Nanobody design against a cyclic nucleotide-binding domain

A lone tyrosine, set among glutamates and nonpolar side chains, marks the site considered here on a cyclic nucleotide-binding domain-containing protein from Bacteroidota. Plausible as they may be, all structures and binding effects below are computed, not measured.

Target: MDTLLRETVNTVVNSRFPEMSIEGRRQIESILIREEYPKGVIALNEGEVAHELVFVGKGMLRQYYYKNGKDVTEHFSYEGCILMCIESLLKQVPTRLIIETLEPAVIYLFPYDKMMQLTKQNWEINMFYRKILEYSLIVSQTKADSWRFESARERYNLLLETHPEIIKRAPLAHIASYLLMTPETLSRVRSGVL

Starting nanobody: QVQLVESGGGLVQAGGSLRLSCAASGRTVSDYTMAWFRQAPGKEREFVAAVLRDGSTNYADSVKGRFTISRDNAKNTVFLQMNSLKPEDTAVYYCAAPLRLSDSVRPSRLHYWGQGTQVTVSS

Computed backbone of the complex, before any changes:
Amino acid sequence: MDTLLRETVNTVVNSRFPEMSIEGRRQIESILIREEYPKGVIALNEGEVAHELVFVGKGMLRQYYYKNGKDVTEHFSYEGCILMCIESLLKQVPTRLIIETLEPAVIYLFPYDKMMQLTKQNWEINMFYRKILEYSLIVSQTKADSWRFESARERYNLLLETHPEIIKRAPLAHIASYLLMTPETLSRVRSGVL
Amino acid sequence: QVQLVESGGGLVQAGGSLRLSCAASGRTVSDYTMAWFRQAPGKEREFVAAVLRDGSTNYADSVKGRFTISRDNAKNTVFLQMNSLKPEDTAVYYCAAPLRLSDSVRPSRLHYWGQGTQVTVSS
Repeated sequence: MDTLLRETVNTVVNSRFPEMSIEGRRQIESILIREEYPKGVIALNEGEVAHELVFVGKGMLRQYYYKNGKDVTEHFSYEGCILMCIESLLKQVPTRLIIETLEPAVIYLFPYDKMMQLTKQNWEINMFYRKILEYSLIVSQTKADSWRFESARERYNLLLETHPEIIKRAPLAHIASYLLMTPETLSRVRSGVL
Repeated sequence: QVQLVESGGGLVQAGGSLRLSCAASGRTVSDYTMAWFRQAPGKEREFVAAVLRDGSTNYADSVKGRFTISRDNAKNTVFLQMNSLKPEDTAVYYCAAPLRLSDSVRPSRLHYWGQGTQVTVSS
């Protein structure tokens, strides 16, 4: 029995729709495809098309893009997170975001077409999908609002409060680009917090 | 771990046919991009054919109409049917696949490769 699969499904489901029955969780388990990647692998490159949602069982991944020749981190995903290239996945167009492993990773792939089939047949899976989308919308709006209204220190403090694992585990340069600040500014903000 | 093992190569007369097989283990071939490449002595490895996740197929211009890629999910195997063979088709043929998340068939994106099977077409 893959105990990490069971743990991962429970963590992901509990973060979105903890009311899901044991049977609903087992349906998800039966569909997920396990993959193991080493550190530093480009799992999906720009110009490729996304076909799965990703549940992270172990490790950390990021999604990033290039702006003026510099990479800019858009998202981090670690244990219990759901990773999606939303535009590519939903519209079936080439992704502008690149997926890279930052650590050795175990991921569980949920084929999007199979998820859509299940949402038609199982109300709990449909509700789970809705919760995934609602969470993604809130995160996107929160990030946009933070960029408009919050200082570098406030953006850092929010990240530390909500996702301390990113602060602990991700490279400084990637955290800085994620927070829309220079590595030098990030270093100054961190030193003032410690 | 995904492992790919090719078979079915050999010596064949020009105009003849061969069917190559690529047996996969560690993953199913269904909904998985799979590709065939070939490499003649002293030449770079070149694309031959691919079957993509959605079942669509792509072929190099040099083999269109003569080669057919297919998969058999029950046998977890991808096939390359090669008809009307020419001496210039002589090469080592490799089965390859990207990491599951990728749908690319560019050599730099293909993580898994078989050991290859020799095809020799005599005139």

Numbering runs sequentially along each chain, not by an antibody scheme. Every edit is to the nanobody, and each variant is built on and compared with the running best, initially the starting design.

Variant 1. Might the R27D, D31Q, R53T, L101M variant be expected to bind the target more poorly? In CDR1, R27 grazes target E35 and D31 has no steady partner. R53 in CDR2 rests on target H51 and forms a salt bridge with E52, while L101 in CDR3 packs against target A43, E52, V54 and L109. Prediction: Yes, far poorer binding is expected, with no reliable pose. Removing two arginines and moving a carboxylate may suit this acidic surface badly, but no edit is isolated.

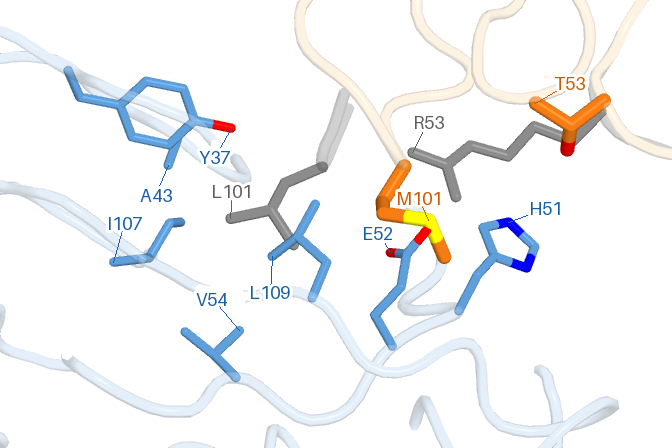
L101M and R53T overlaid on the earlier pose near target H51, E52 and V54, with old side chains gray, new ones orange and target residues blue. Only one of the repeated predictions is pictured each time, with dashes for its possible hydrogen bonds; the text follows the consensus of the predictions, so the two can differ.

Variant 2. Does the model have the R27S, R100N, L101F, S102D variant binding less well than the running best? Alongside R27 and L101, this changes two more CDR3 residues: R100, which packs against target E35 and L109 and pairs with E52, and S102, which hydrogen-bonds to target E48. Prediction: Yes, much less well. No convincing complex forms. Lost positive charge, a bulky ring and an aspartate facing a glutamate could each contribute.

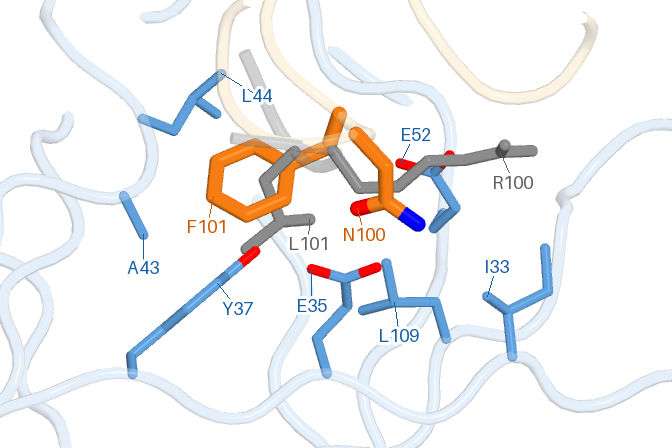
L101F and R100N overlaid on the earlier pose near target E35, E52 and L109.

Variant 3. Is L99Y, R100K, S102R, S104G an upgrade? All four lie in CDR3. L99 leans on target Y37 and V41, R100 bridges to target E52, and both serines contact target E48. Prediction: No, a steep downgrade, with no dependable placement. The loop gains positive charge, so attraction to the glutamates seems insufficient without the right shape.

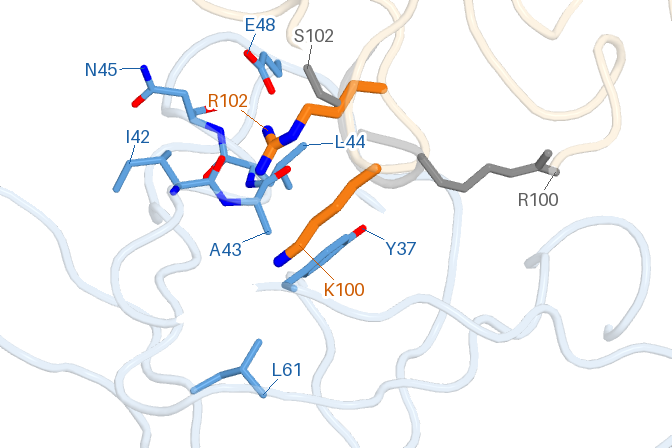
R100K and S102R overlaid on the earlier pose near target Y37, N45 and E48.

Variant 4. Might the R100H variant be expected to bind more poorly? The arginine lies against target E35 and L109 and offers its charge to E52. Prediction: Yes, far poorer binding is expected from this edit alone. The pose becomes uncertain. Histidine is shorter and mostly neutral, so it probably supplies neither the reach nor the salt bridge.

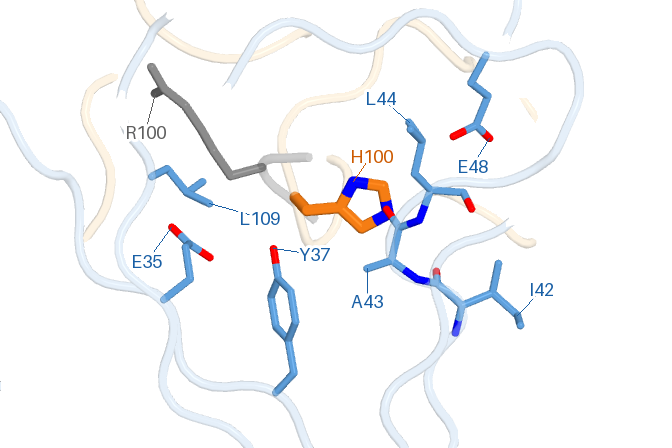
R100H overlaid on the earlier pose near target E35, Y37 and L109.

Variant 5. Is the R100D variant predicted to bind less well than the running best? Aspartate replaces the same arginine, between target E35 and E52. Prediction: Yes, much less well, again without a trustworthy pose. Repulsion is plausible, but since histidine also fares badly, losing the long cation may be reason enough.

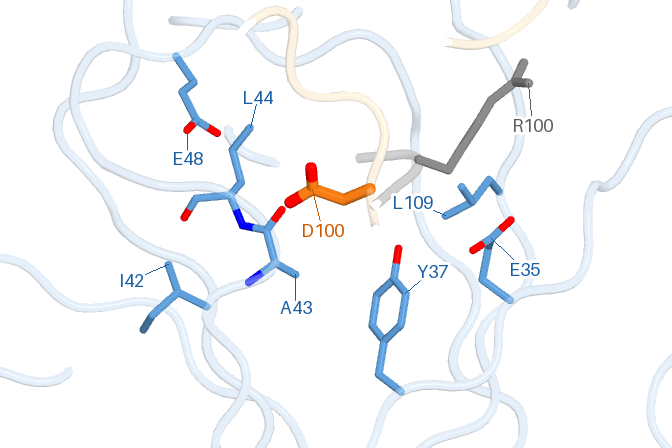
R100D overlaid on the earlier pose near target E35, Y37 and L109.

Variant 6. Is L99T, V105L, P107E, L110F an upgrade? Of these CDR3 residues, only L99 touches the target steadily, at Y37 and V41. Prediction: No, a large downgrade. The nanobody finds no reliable position. Residues outside the interface, particularly a proline, may shape the loop, though their effects cannot be separated from that of L99T.

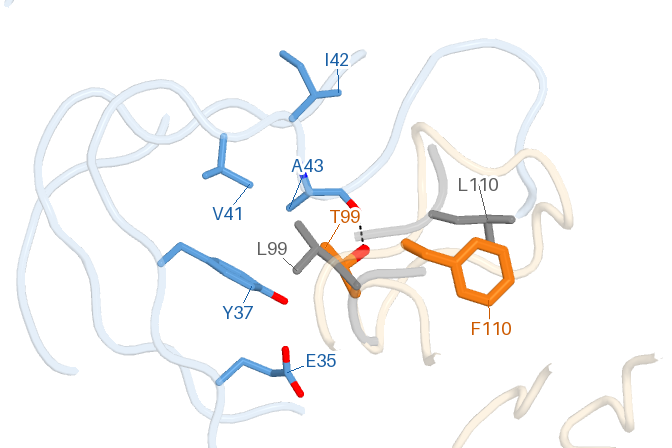
L99T and L110F near target Y37, V41 and I42.

Variant 7. Might the R53Y, R100H, S102R, R109S variant be expected to bind more poorly? R53 and R100 both pair with target E52, and S102 bonds to target E48. Nanobody R109, in CDR3, packs against target I42 and N45, hydrogen-bonds to the I42 backbone and forms a salt bridge with E48. Prediction: Yes, much poorer binding is expected, and no clear pose emerges. R100H is already damaging by itself, so little can be inferred about its companions.

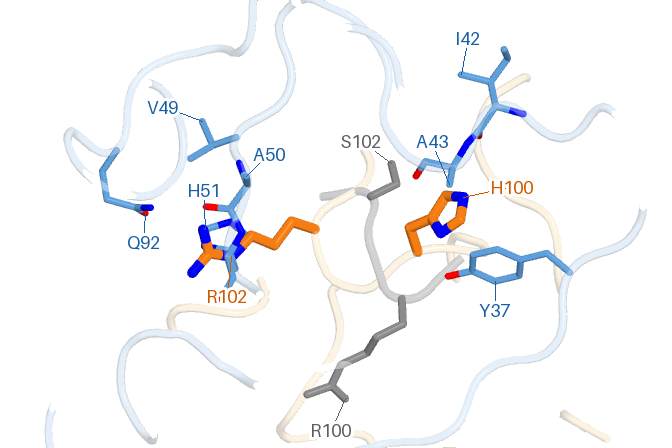
R100H and S102R overlaid on the earlier pose near target Y37, A43 and H51.

Variant 8. Does the model have the L101H variant binding less well than the running best? The leucine nestles among target A43, V54, L109 and E52. Prediction: Yes, far less well, with no credible docking. A flat, polar ring probably fits this mostly nonpolar patch poorly. The earlier methionine and phenylalanine variants are consistent with a need for leucine's shape, although both carry other edits.

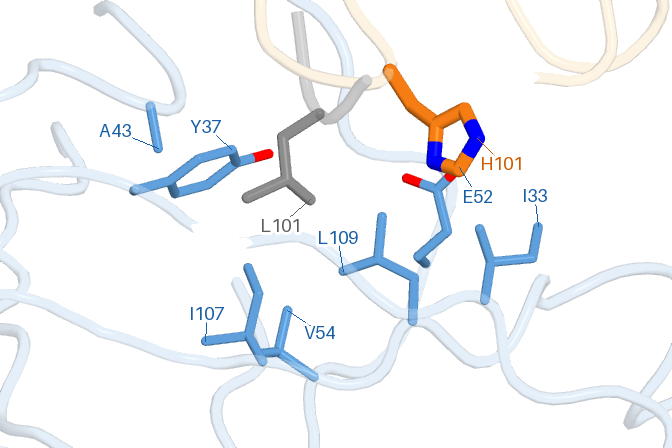
L101H overlaid on the earlier pose near target A43, V54, I107 and L109.

Variant 9. Is S102T an upgrade? The serine's contact is a hydrogen bond to target E48. Prediction: No, a severe downgrade that leaves the pose unresolved. Threonine keeps the hydroxyl, so the contacts alone do not explain this. Its extra methyl may crowd the site or distort the loop, which would also fit the results with larger residues here.

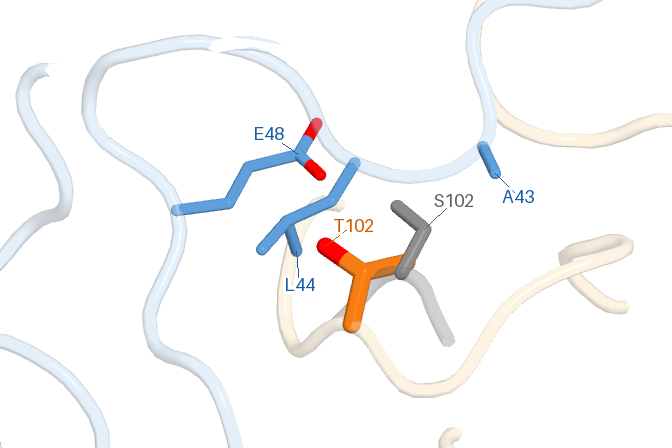
S102T overlaid on the earlier pose near target A43, L44 and E48.

Variant 10. Might the T33S, L99G, R109L, L110I variant be expected to bind more poorly? T33 in CDR1 and L110 in CDR3 have no steady partners. L99 rests on target Y37 and V41, and R109 engages target I42, N45 and E48. Prediction: No; it should bind better, and all four edits enter the running best. S33 and I110 still make no steady contact, G99 only brushes target E35 and Y37, and the new leucine at 109 packs against target I42. Backbone hydrogen bonds appear from R100 to target E35 and from D103 and S104 to target E48, while S104 loses its packing there. CDR3 may be settling into a better fit that outweighs the lost salt bridge, but no single edit can be credited.

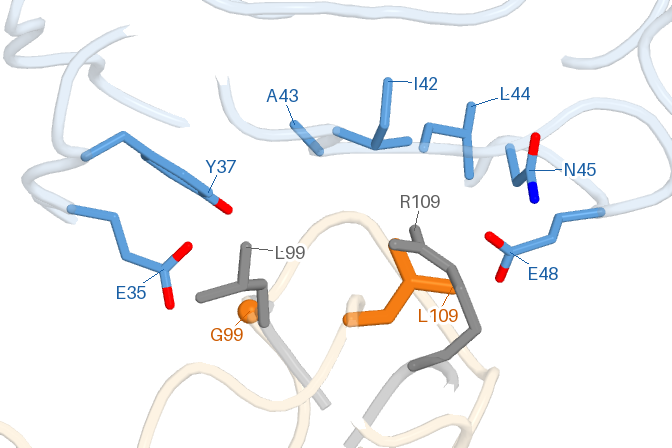
R109L and L99G near target Y37, I42, N45 and E48.

Variant 11. Is the Y32M, G99R, R100I, S102Y variant predicted to bind less well than the running best? Y32 in CDR1 grazes target I33, and G99 grazes target E35 and Y37. R100 now packs against target I33, E52 and L109, keeping its E52 salt bridge and E35 backbone bond. S102 still bonds to target E48. Prediction: Yes, much less well, with no settled pose. Positions 100 and 102 have each proved sensitive, and an arginine next door evidently does not rescue the combination.

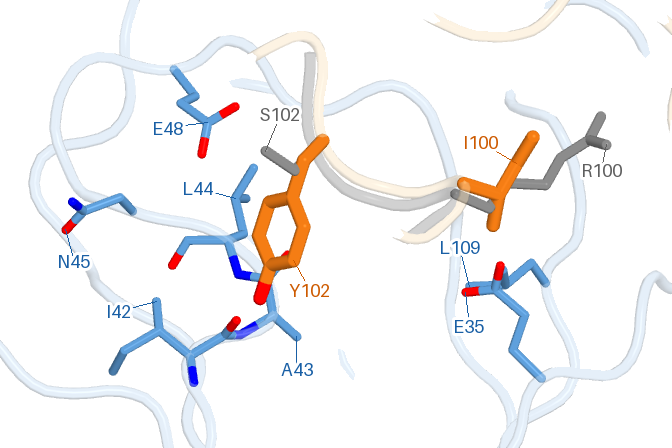
R100I and S102Y overlaid on the earlier pose near target E35, E48 and L109.

Variant 12. Is H111F an upgrade? This CDR3 histidine hydrogen-bonds to the backbone of target E36 and packs against Y37. Prediction: No, a large downgrade. The phenylalanine packs against target E36, Y37 and P38, and nanobody L109 gains contact with target N45, but the hydrogen bond is gone. Extra packing apparently cannot make up for leaving that backbone group without its polar partner.

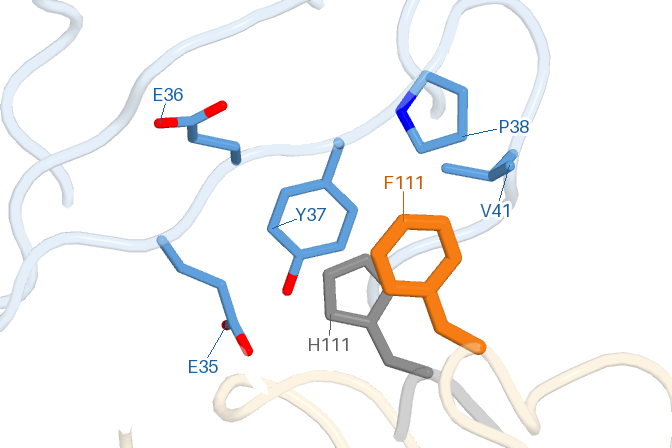
H111F near target E36, Y37 and P38.

Variant 13. Might the R27Y variant be expected to bind more poorly? In the running best, R27 of CDR1 forms a salt bridge with target E35. Prediction: No; it should bind better, and the edit is kept. Y27 has no steady target contact. However, R100 switches its salt bridge from target E52 to E35, and L101 gains packing against target I107. The benefit looks indirect: freeing E35 may let CDR3 seat more snugly, while R53 continues to pair with target E52.

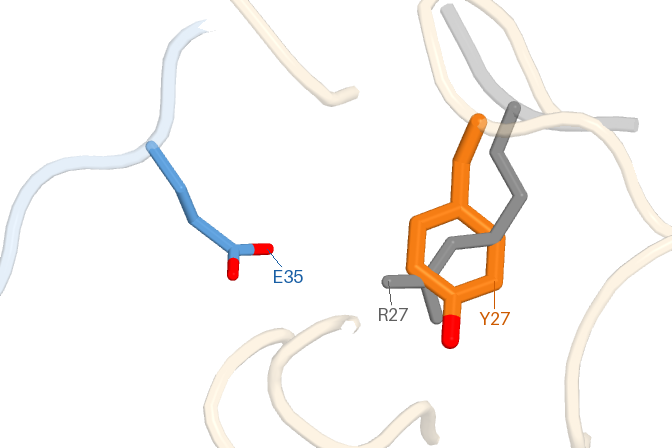
R27Y and target E35.

Variant 14. Does the model have the G99M, R100I, D103I, L109Y variant binding less well than the running best? G99 skims target E35 and Y37, and R100 packs against target I33, E35 and L109, holding E35 by both charge and backbone. D103 hydrogen-bonds to target H51 and, through a backbone bond, to E48. Nanobody L109 rests on target I42. Prediction: Yes, far less well, with no reliable pose. Trading two charged contacts for nonpolar side chains is a likely cause, though added bulk at 99 and 109 may also matter.

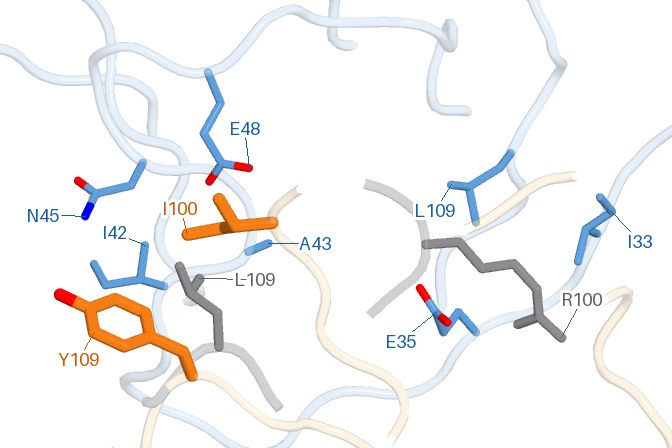
R100I and L109Y overlaid on the earlier pose near target I33, E35 and I42.

Variant 15. Is S33T, M34N, R53Y, G99V an upgrade? S33 and M34 in CDR1 lack steady target contacts, R53 engages target H51 and E52, and G99 lightly touches target E35 and Y37. Prediction: No, a steep downgrade without a convincing complex. The remaining salt bridge to target E52 cannot form with tyrosine, valine may restrict CDR3, and asparagine replaces a methionine that is usually buried in nanobodies. Any of these could be responsible.

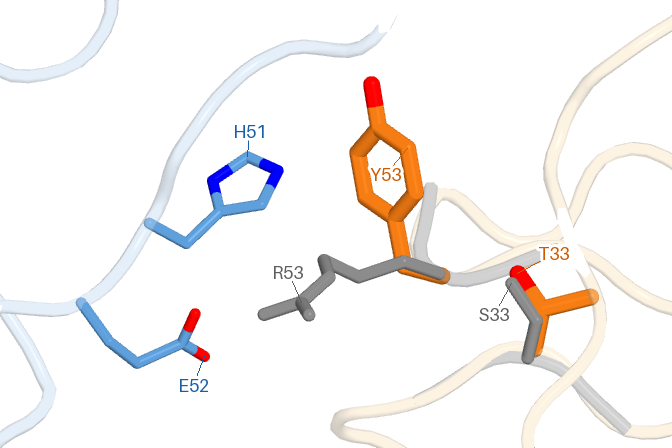
R53Y and S33T overlaid on the earlier pose near target H51 and E52.

The overall best is variant 13, carrying R27Y, T33S, L99G, R109L and L110I. It is predicted to bind far better than the starting design, with moderate confidence in the modelled interface.

Final nanobody: QVQLVESGGGLVQAGGSLRLSCAASGYTVSDYSMAWFRQAPGKEREFVAAVLRDGSTNYADSVKGRFTISRDNAKNTVFLQMNSLKPEDTAVYYCAAPGRLSDSVRPSLIHYWGQGTQVTVSS

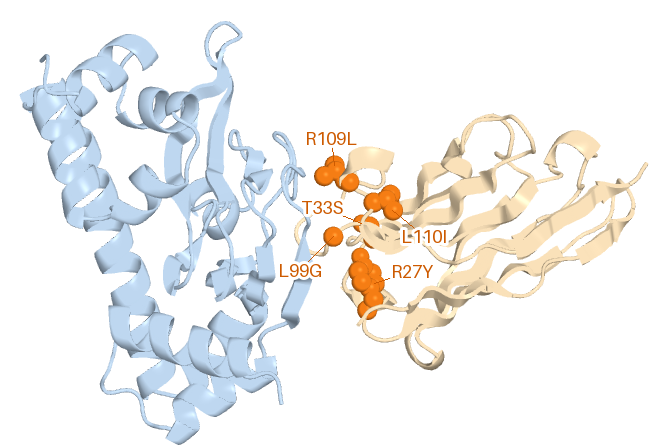
The final complex, with the target pale blue, the nanobody pale orange and side chains that differ from the start as orange spheres.

The predictions favor an interface carried mainly by CDR3, with four positions supported by single edits. Position 100 wants arginine, lying along target I33 and L109 and pairing with E35. Position 101 wants leucine for the patch around target A43, V54, I107 and L109. Position 102 wants a small serine bonding to target E48, and position 111 a polar ring such as histidine that bonds to the target E36 backbone while resting on Y37.

Less directly supported are nanobody R53 at target H51 and E52, D103 at target H51, the backbone bonds from D103 and S104 to target E48, and Y112 at target E35. Glycine at 99 and leucine at 109 are favored as part of a group of edits. The predictions argue against shortening or neutralizing R100, a polar ring at 101, even slight extra bulk at 102, and trading the hydrogen bond at 111 for packing. They also favor tyrosine over arginine at 27, perhaps because target E35 is better left to R100.